Substitutions in a minibinder against an FeS cluster biogenesis domain

The target, an FeS cluster biogenesis domain-containing protein from leotiomyceta (possibly a single domain of it): MTITPRASRRLSEITRKDNKPKTCLRISVESGGCHGFQYLMSLTSTDKVSREEDTLFEADDGTEAKVVLDEPSLELLKGSKVDYTMELIGSQFKIVDNPLATSSCGCGTSFDIKA

The starting design, a helical minibinder of 94 residues: DHHLSKKELRALIAKVRAGRKRMAKKFKAKLKAMVKAGFSKKAFYRAFKRALRAAKRYLRKQLKYQSYKLYMQMYIEFHKAERALLRAYLKLVN

In silico complex, binder last:
Amino acid sequence: MTITPRASRRLSEITRKDNKPKTCLRISVESGGCHGFQYLMSLTSTDKVSREEDTLFEADDGTEAKVVLDEPSLELLKGSKVDYTMELIGSQFKIVDNPLATSSCGCGTSFDIKA
Amino acid sequence: DHHLSKKELRALIAKVRAGRKRMAKKFKAKLKAMVKAGFSKKAFYRAFKRALRAAKRYLRKQLKYQSYKLYMQMYIEFHKAERALLRAYLKLVN
Repeated sequence: MTITPRASRRLSEITRKDNKPKTCLRISVESGGCHGFQYLMSLTSTDKVSREEDTLFEADDGTEAKVVLDEPSLELLKGSKVDYTMELIGSQFKIVDNPLATSSCGCGTSFDIKA
Repeated sequence: DHHLSKKELRALIAKVRAGRKRMAKKFKAKLKAMVKAGFSKKAFYRAFKRALRAAKRYLRKQLKYQSYKLYMQMYIEFHKAERALLRAYLKLVN
């Protein structure tokens, strides 16, 4: 999984503003939604990362921004990018370039898979 | 010919999702009672992991009969339930 510069900057901003150096973004996939799967984004701490069940990704752009995936989410999100967008309807982290996704809603919160 | 229908799997997915927190509460209460009665926490954890392994093997067998999409939906819900149960266990032993 790749962390875009926009996503890494936003995570670093959140970490700095909250003064919580252990902040990371958990990205998980939930079953459901209009296309069968939904992306879920939540802020968490590296203290809550399981070495056995989680995979940690670090940005290597000097920000040390961190993203955490669980095992099923990793299977569905491998090769994807996490981005941060500022749009007229709001600002959010979102998944872009998911190789498995065959369709997604315009807001980028749900997706279907090809196989 | 040990497989569930598409309708049965969707019902199971919904049941696991709806009951995940309740299962974790019941599991925590049962574990607490067993520890109070002098049962080994370590032996209980091993039995729990064996049951989870068996459930994962059963889930894998369903892949032969179901789409990858439905399999991944089931895997997600079983993983979330497993994680909730493990979290409840770790709180009691730490």

The site on the target combines hydrophobic side chains (Val29, Phe37, Pro72, Leu76, Ile113) with many acidic ones (Glu30, Glu52, Glu53, Asp54, Asp70, Glu71, Glu75, Asp112) and the basic Arg26. The binder meets it mainly with its third helix. Every structure and every effect on binding here is computed, not measured. Each trial starts from the working design, the best so far, and is compared with it.

1. Does changing the binder's Tyr68 to Ile reduce its predicted affinity for the target? Yes, it reduces it. Tyr68, in the third helix, rests against the target's Ile113, whereas the variant has no reliably modelled placement. Isoleucine is hydrophobic too, but shorter and branched near the backbone, so it may fail to cover the same surface. Tyr68 stays.

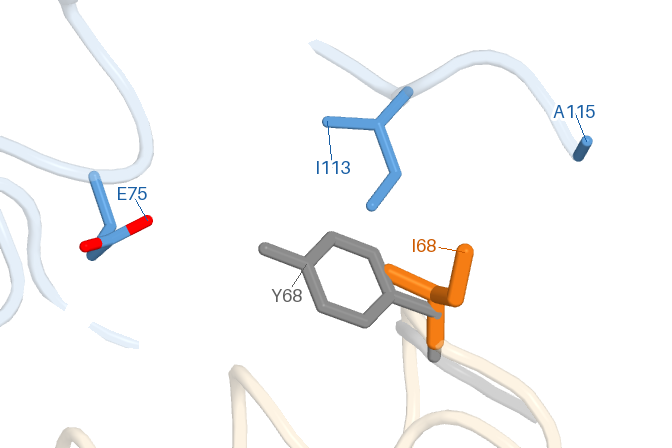
Tyr68 to Ile near the target's Glu75, Ile113 and Ala115, with the old side chain gray, the new one orange and target residues blue. Only one of the repeated predictions is pictured each time, with dashes for its possible hydrogen bonds; the text follows the consensus of the predictions, so the two can differ.

2. Are Lys69 to Arg, Gln73 to Phe and Glu77 to Gln together likely to make the binder stickier? No, likely far less sticky, and the complex becomes uncertain. The binder's Lys69 lies against the target's Phe37 and Ile113, pairs with Asp112 and hydrogen-bonds to the His35 backbone. Its Gln73 bonds to the target's Gly36 backbone, which phenylalanine cannot do, while its Glu77 only grazes the target's Ser31. The blame cannot be divided, and none is kept.

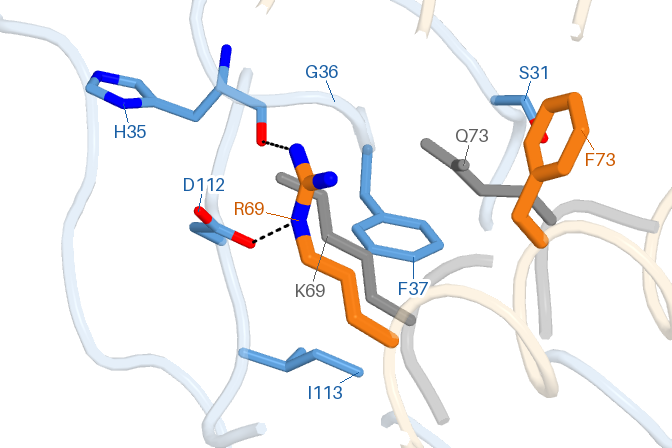
Lys69 to Arg and Gln73 to Phe, with the target's His35, Gly36, Phe37 and Asp112.

3. Do Glu77 to Gln, His79 to Leu and Arg83 to Asn sacrifice predicted binding strength? Yes, a great deal, and no dependable arrangement emerges. Farther along the third helix, His79 sits against the target's Asp70 and Pro72, and Arg83 forms a salt bridge with the target's Asp54. Leucine offers an acid no polar partner and asparagine has no charge, but neither can be singled out. The set is dropped.

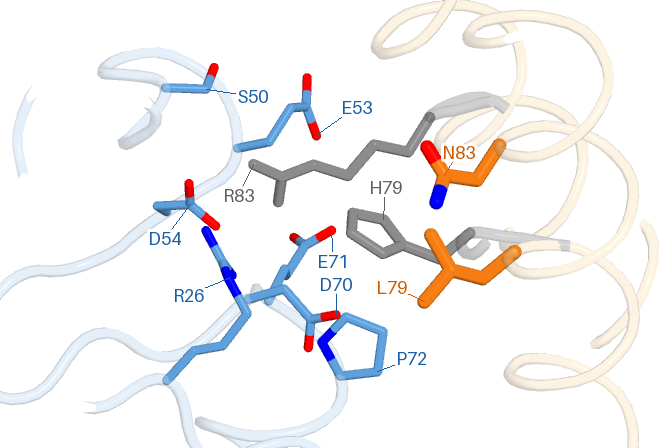
His79 to Leu and Arg83 to Asn, with the target's Arg26, Asp54, Asp70 and Pro72.

4. Is the Lys91 to Ala variant predicted to be the better binder? No, it is predicted comparable. This position near the end of the third helix makes no lasting contact with the target as either residue, which probably explains the indifference. The working design keeps Lys91.

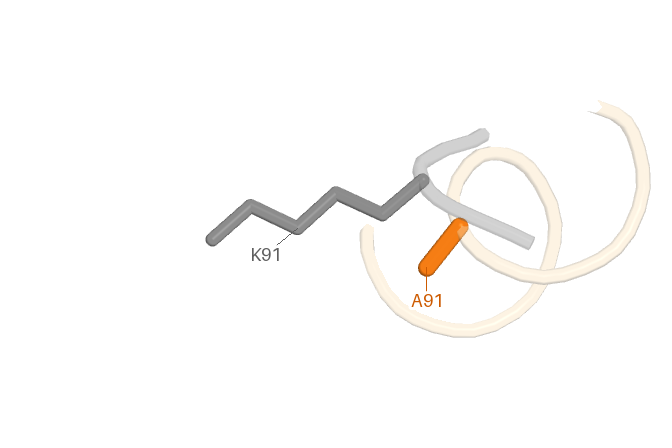
Lys91 to Ala, with no target residue near enough to be drawn.

5. What is the predicted verdict on Met72 to Ser, Gln73 to Glu and Arg83 to His? Strongly detrimental, with no trustworthy model of the complex. The binder's Met72 nestles among the target's Phe37, Pro72, Glu75 and Leu76, a space that small, polar serine would hardly fill. Glutamate cannot donate the hydrogen bond that Gln73 gives, and histidine is a poor stand-in for arginine in a salt bridge. Any of these could contribute, and all are discarded.

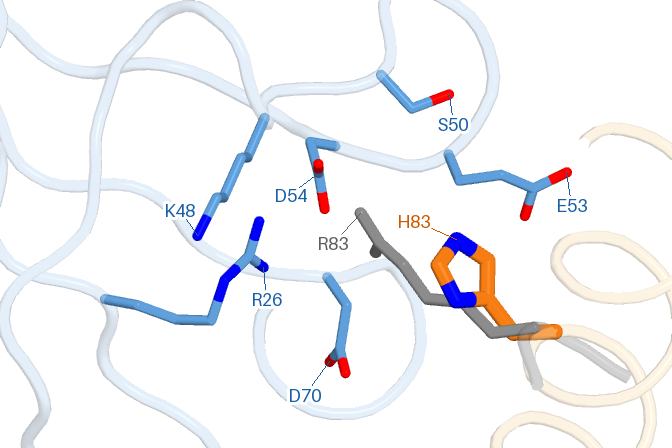
Arg83 to His, overlaid on the earlier design's pose, with the target's Arg26, Glu53, Asp54 and Asp70.

6. Would a variant with His79 to Lys, Glu82 to Asn and Arg83 to Ser bind better or worse than the working design? Better, by prediction. Lys79 still lies against the target's Asp70 and Pro72 and adds a salt bridge to Asp70. Asn82 and Ser83 make no persistent contacts, ending the like-charge encounters with the target's Glu53 and Arg26, respectively, at the cost of the bridge to Asp54. Elsewhere, the binder's Phe48 meets the target's Glu53, and its Arg17 loses a hydrogen bond to the target's Ser31. This trial alone cannot assign the credit, and all three substitutions are carried forward.

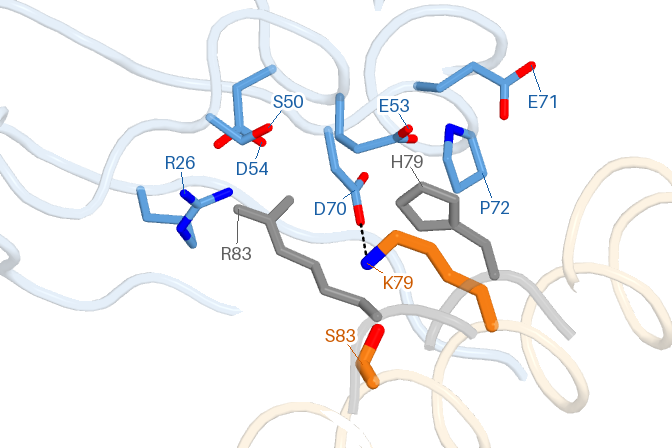
His79 to Lys and Arg83 to Ser, with the target's Arg26, Glu53, Asp70 and Pro72.

7. Is Lys80 to Ile predicted to reduce affinity? Yes, sharply, leaving the binder without a clear placement. Lys80, in the third helix, forms a salt bridge with Glu30 on a target strand. Isoleucine removes that pairing and would put a greasy group beside the acid, so the charge appears to matter. Lys80 stays.

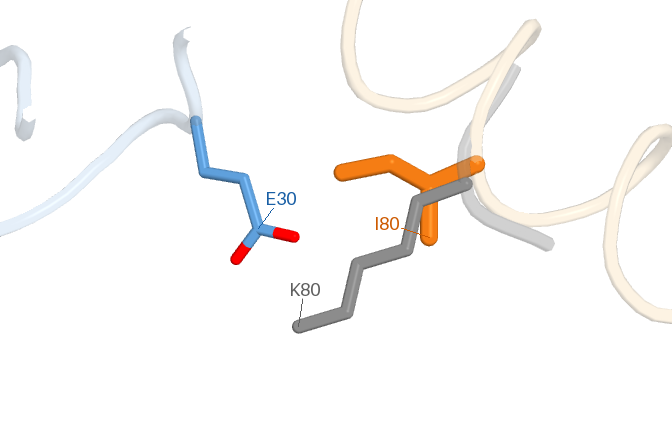
Lys80 to Ile beside the target's Glu30.

8. Is Tyr68 to Lys likely to make the binder stickier? No, likely less sticky. Lysine keeps contact with the target's Ile113 and even adds a salt bridge to its Glu75, so the contacts alone do not explain the loss. Taken with trial 1, it suggests that tyrosine's flat ring suits this spot, and Tyr68 is retained.

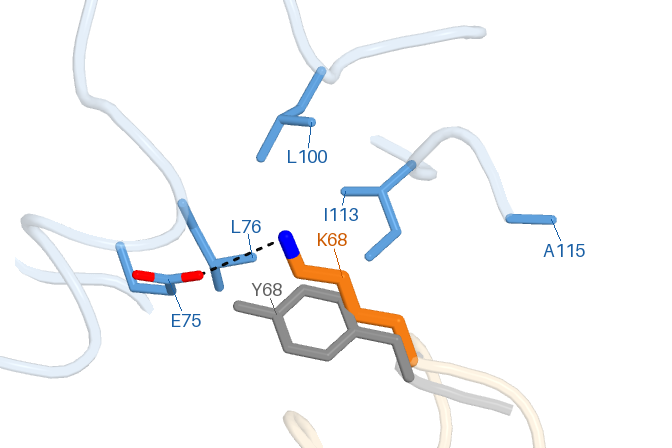
Tyr68 to Lys, with the target's Glu75, Leu76 and Ile113.

9. Do Leu52 to Thr, Lys56 to Phe and Gln73 to Glu give up predicted binding strength? Yes, much of it, and the docking becomes doubtful. In the second helix, Leu52 only brushes the target's Glu53, but Lys56 has a salt bridge to the target's Glu71 that phenylalanine cannot make. Glu73 again removes the donor to the target's Gly36 backbone. Both losses are plausible causes, neither is isolated, and the working design stands.

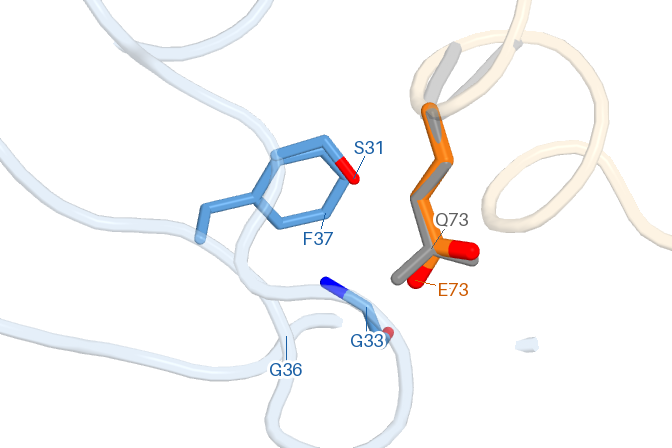
Gln73 to Glu, with the target's Ser31, Gly36 and Phe37.

10. Is the variant with Phe48 to Tyr, Leu52 to Ile and Tyr68 to Trp predicted to be the better binder? No, it is predicted worse. On the second helix, Tyr48 keeps the contact with the target's Glu53, while Ile52 loses a marginal one. Trp68 spreads beyond the target's Ile113 to its Leu76 and Leu100. Broader contact thus brings no net benefit here, though the cause is unclear, and the set is dropped.

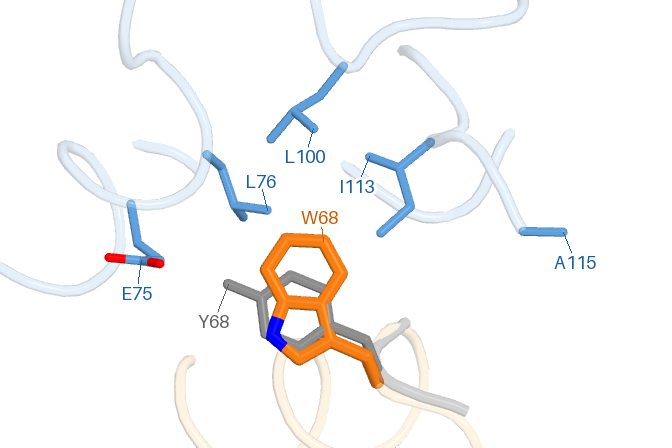
Tyr68 to Trp, with the target's Leu76, Leu100 and Ile113.

11. How is Met72 to Ile predicted to fare? It is strongly detrimental, and no convincing complex forms in the model. Methionine's long, flexible chain fits among the target's Phe37, Pro72, Glu75 and Leu76. Isoleucine is similarly hydrophobic but shorter and branched, suggesting that this pocket selects for reach and shape. Met72 stays.

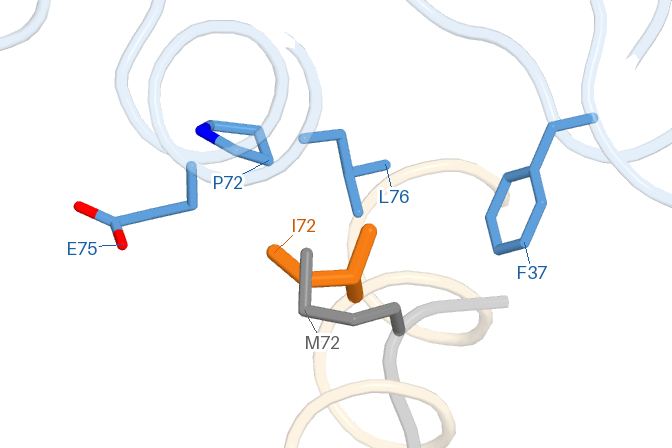
Met72 to Ile among the target's Phe37, Pro72, Glu75 and Leu76.

12. Would the Ile76 to His variant be expected to bind better or worse than the working design? Far worse, with its position on the target unresolved. The binder's Ile76, one helical turn past Met72, presses on the target's Val29, Glu30 and Phe37. A polar ring is probably a poor match for this largely hydrophobic patch, and Ile76 is kept.

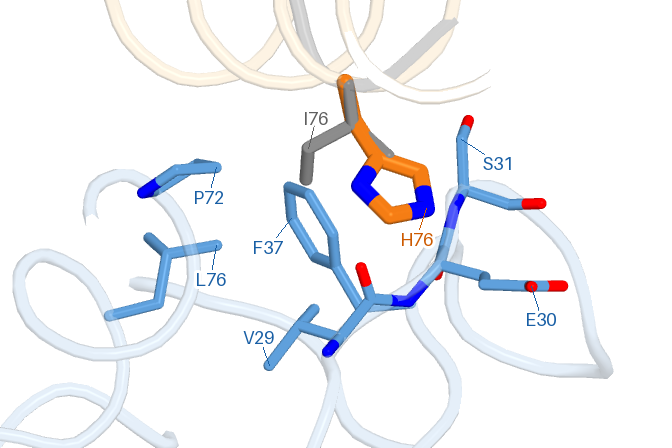
Ile76 to His, overlaid on the earlier design's pose, with the target's Val29, Glu30 and Phe37.

13. Does Lys79 to Ile lower the predicted affinity? Yes, it lowers it. Isoleucine still touches the target's Pro72 but loses both the packing and the salt bridge with its Asp70. The position seems to need a side chain that lies against both residues, so Lys79 remains for the next trial.

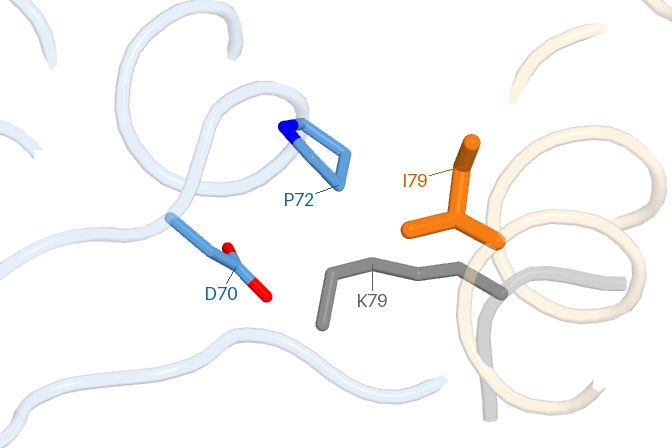
Lys79 to Ile, with the target's Asp70 and Pro72.

14. Are Leu52 to Tyr, Lys69 to Met and Glu77 to Asp likely to make the binder stickier? No, likely far less sticky, with no credible binding geometry. The binder's Leu52 and Glu77 make only glancing contacts. Methionine could mimic Lys69's packing on the target's Phe37 and Ile113 but not its salt bridge to Asp112, making that substitution the natural suspect, although it is not tested alone. None is adopted.

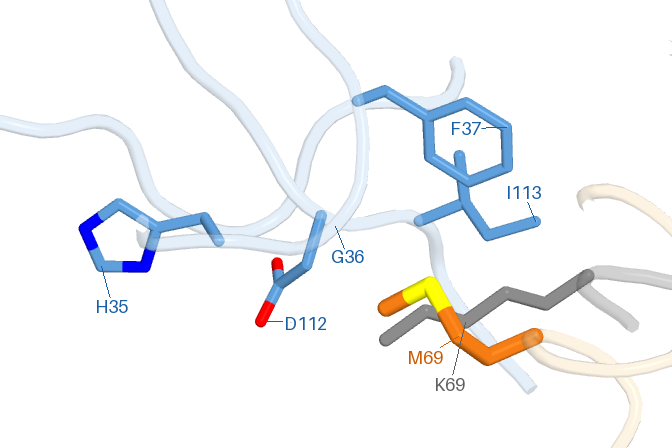
Lys69 to Met, with the target's Phe37, Asp112 and Ile113.

15. Does Ile76 to Arg sacrifice predicted binding strength? Yes, heavily, and again the binder's placement is uncertain. Arginine might in principle pair with the target's Glu30, but it would also bring a long, charged group against the target's Val29 and Phe37. With trial 12, this points to a preference for a compact hydrophobic residue, and Ile76 stays.

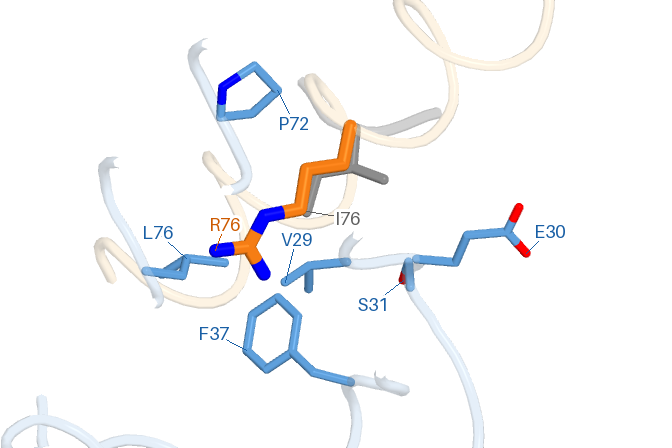
Ile76 to Arg, overlaid on the earlier design's pose, with the target's Val29, Glu30 and Phe37.

16. Is the Lys79 to Gln variant predicted to bind better? No, it is predicted worse. Glutamine keeps contact with the target's Pro72 and hydrogen-bonds to its Asp70, but no longer packs against that acid or offers it a charge. A hydrogen bond alone is apparently not enough, and the substitution is set aside.

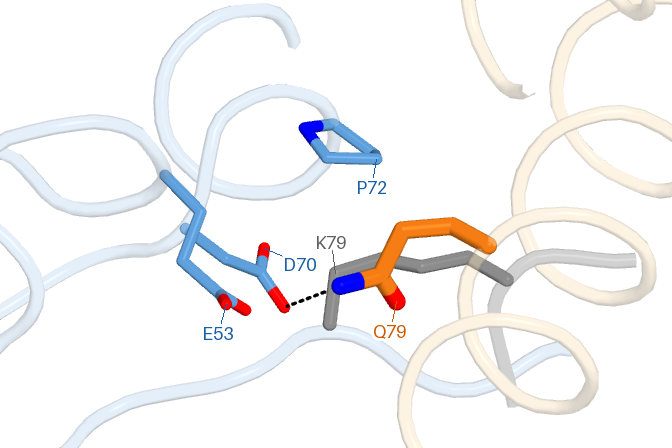
Lys79 to Gln, with the target's Glu53, Asp70 and Pro72.

17. What is the predicted verdict on Lys79 to His? Strongly beneficial. Restoring histidine gives up the salt bridge but keeps the packing on the target's Asp70 and Pro72, and the binder's Tyr45, in the second helix, now meets the target's Ser50 and Glu52. A ring may seat better here than a flexible chain, which suggests that the gain in trial 6 came despite Lys79. His79 joins the working design.

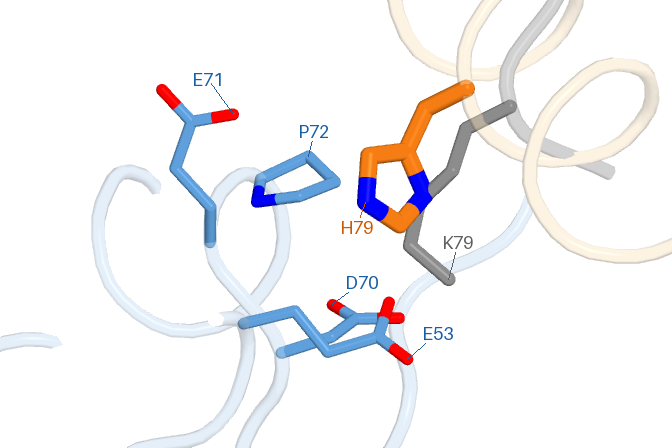
Lys79 to His, with the target's Asp70, Glu71 and Pro72.

18. Would the His79 to Tyr variant bind better or worse than the working design? Neither, as it is predicted about the same. Tyrosine covers the target's Asp70 and Pro72 as histidine does, consistent with a preference for a ring. Both it and the binder's Ser83 gain hydrogen bonds to the target's Glu53, without evident benefit. His79 stays.

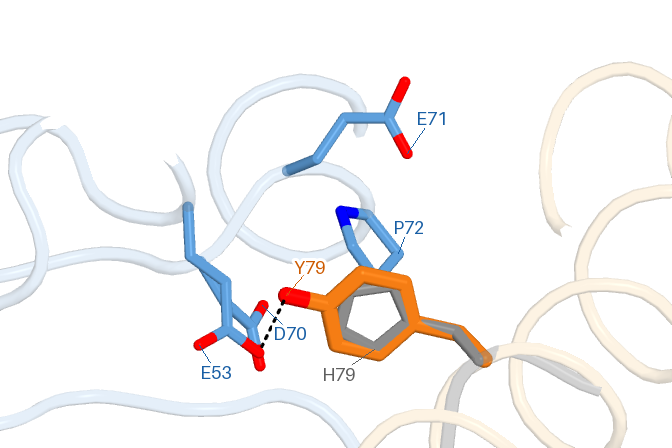
His79 to Tyr, with the target's Glu53, Asp70 and Pro72.

19. Does Ser83 to Arg reduce the predicted affinity? No, it raises it. Serine scarcely reaches the target's Glu53, whereas arginine forms a salt bridge with its Asp70. The binder's Arg87 also pairs with the target's Glu53, while its Phe48 loses contact there. Both arginines lie near the target's Arg26, but attraction to the acids seems to outweigh that repulsion. Arg83 is carried forward.

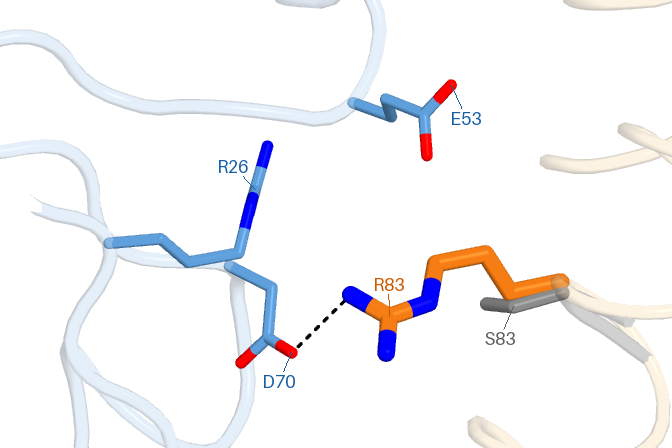
Ser83 to Arg, with the target's Arg26, Glu53 and Asp70.

The best design overall comes from trial 19: DHHLSKKELRALIAKVRAGRKRMAKKFKAKLKAMVKAGFSKKAFYRAFKRALRAAKRYLRKQLKYQSYKLYMQMYIEFHKANRALLRAYLKLVN

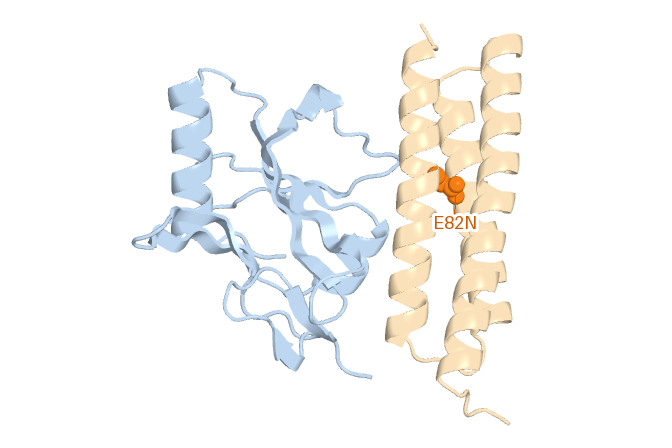
The final complex, with the target pale blue, the binder pale orange and the side chain that differs from the start as orange spheres.

This design has a confidently modelled interface and is predicted to bind far better than the start. With His79 and Arg83 restored, it differs only by Glu82 to Asn, so the net gain belongs to that substitution. Asn82 makes no steady contact itself. The likely benefit is the removal of a negative charge beside the target's Glu53, which the binder's Tyr45 and Arg87 now engage.

The predictions favor a closely fitted core on the binder's third helix: long, flexible Met72 against the target's Phe37, Pro72 and Leu76, compact hydrophobic Ile76 against its Val29 and Phe37, Tyr68 against its Ile113, and a histidine or tyrosine ring at binder position 79 over its Asp70 and Pro72. Around the core they favor positive charges, with the binder's Lys80 facing the target's Glu30 and its Arg83 facing the target's Asp70. The binder's Lys56, Lys69 and Gln73 look worth keeping for their salt bridges or backbone hydrogen bonds, though they are only ever changed in combination, and its Tyr75 lies on the target's Glu71 and Pro72 but is untested. The predictions disfavor glutamate at binder position 82, polar residues at 76, isoleucine at 68, 72, 79 or 80, and trading a well-fitted ring for a flexible chain merely to gain a salt bridge.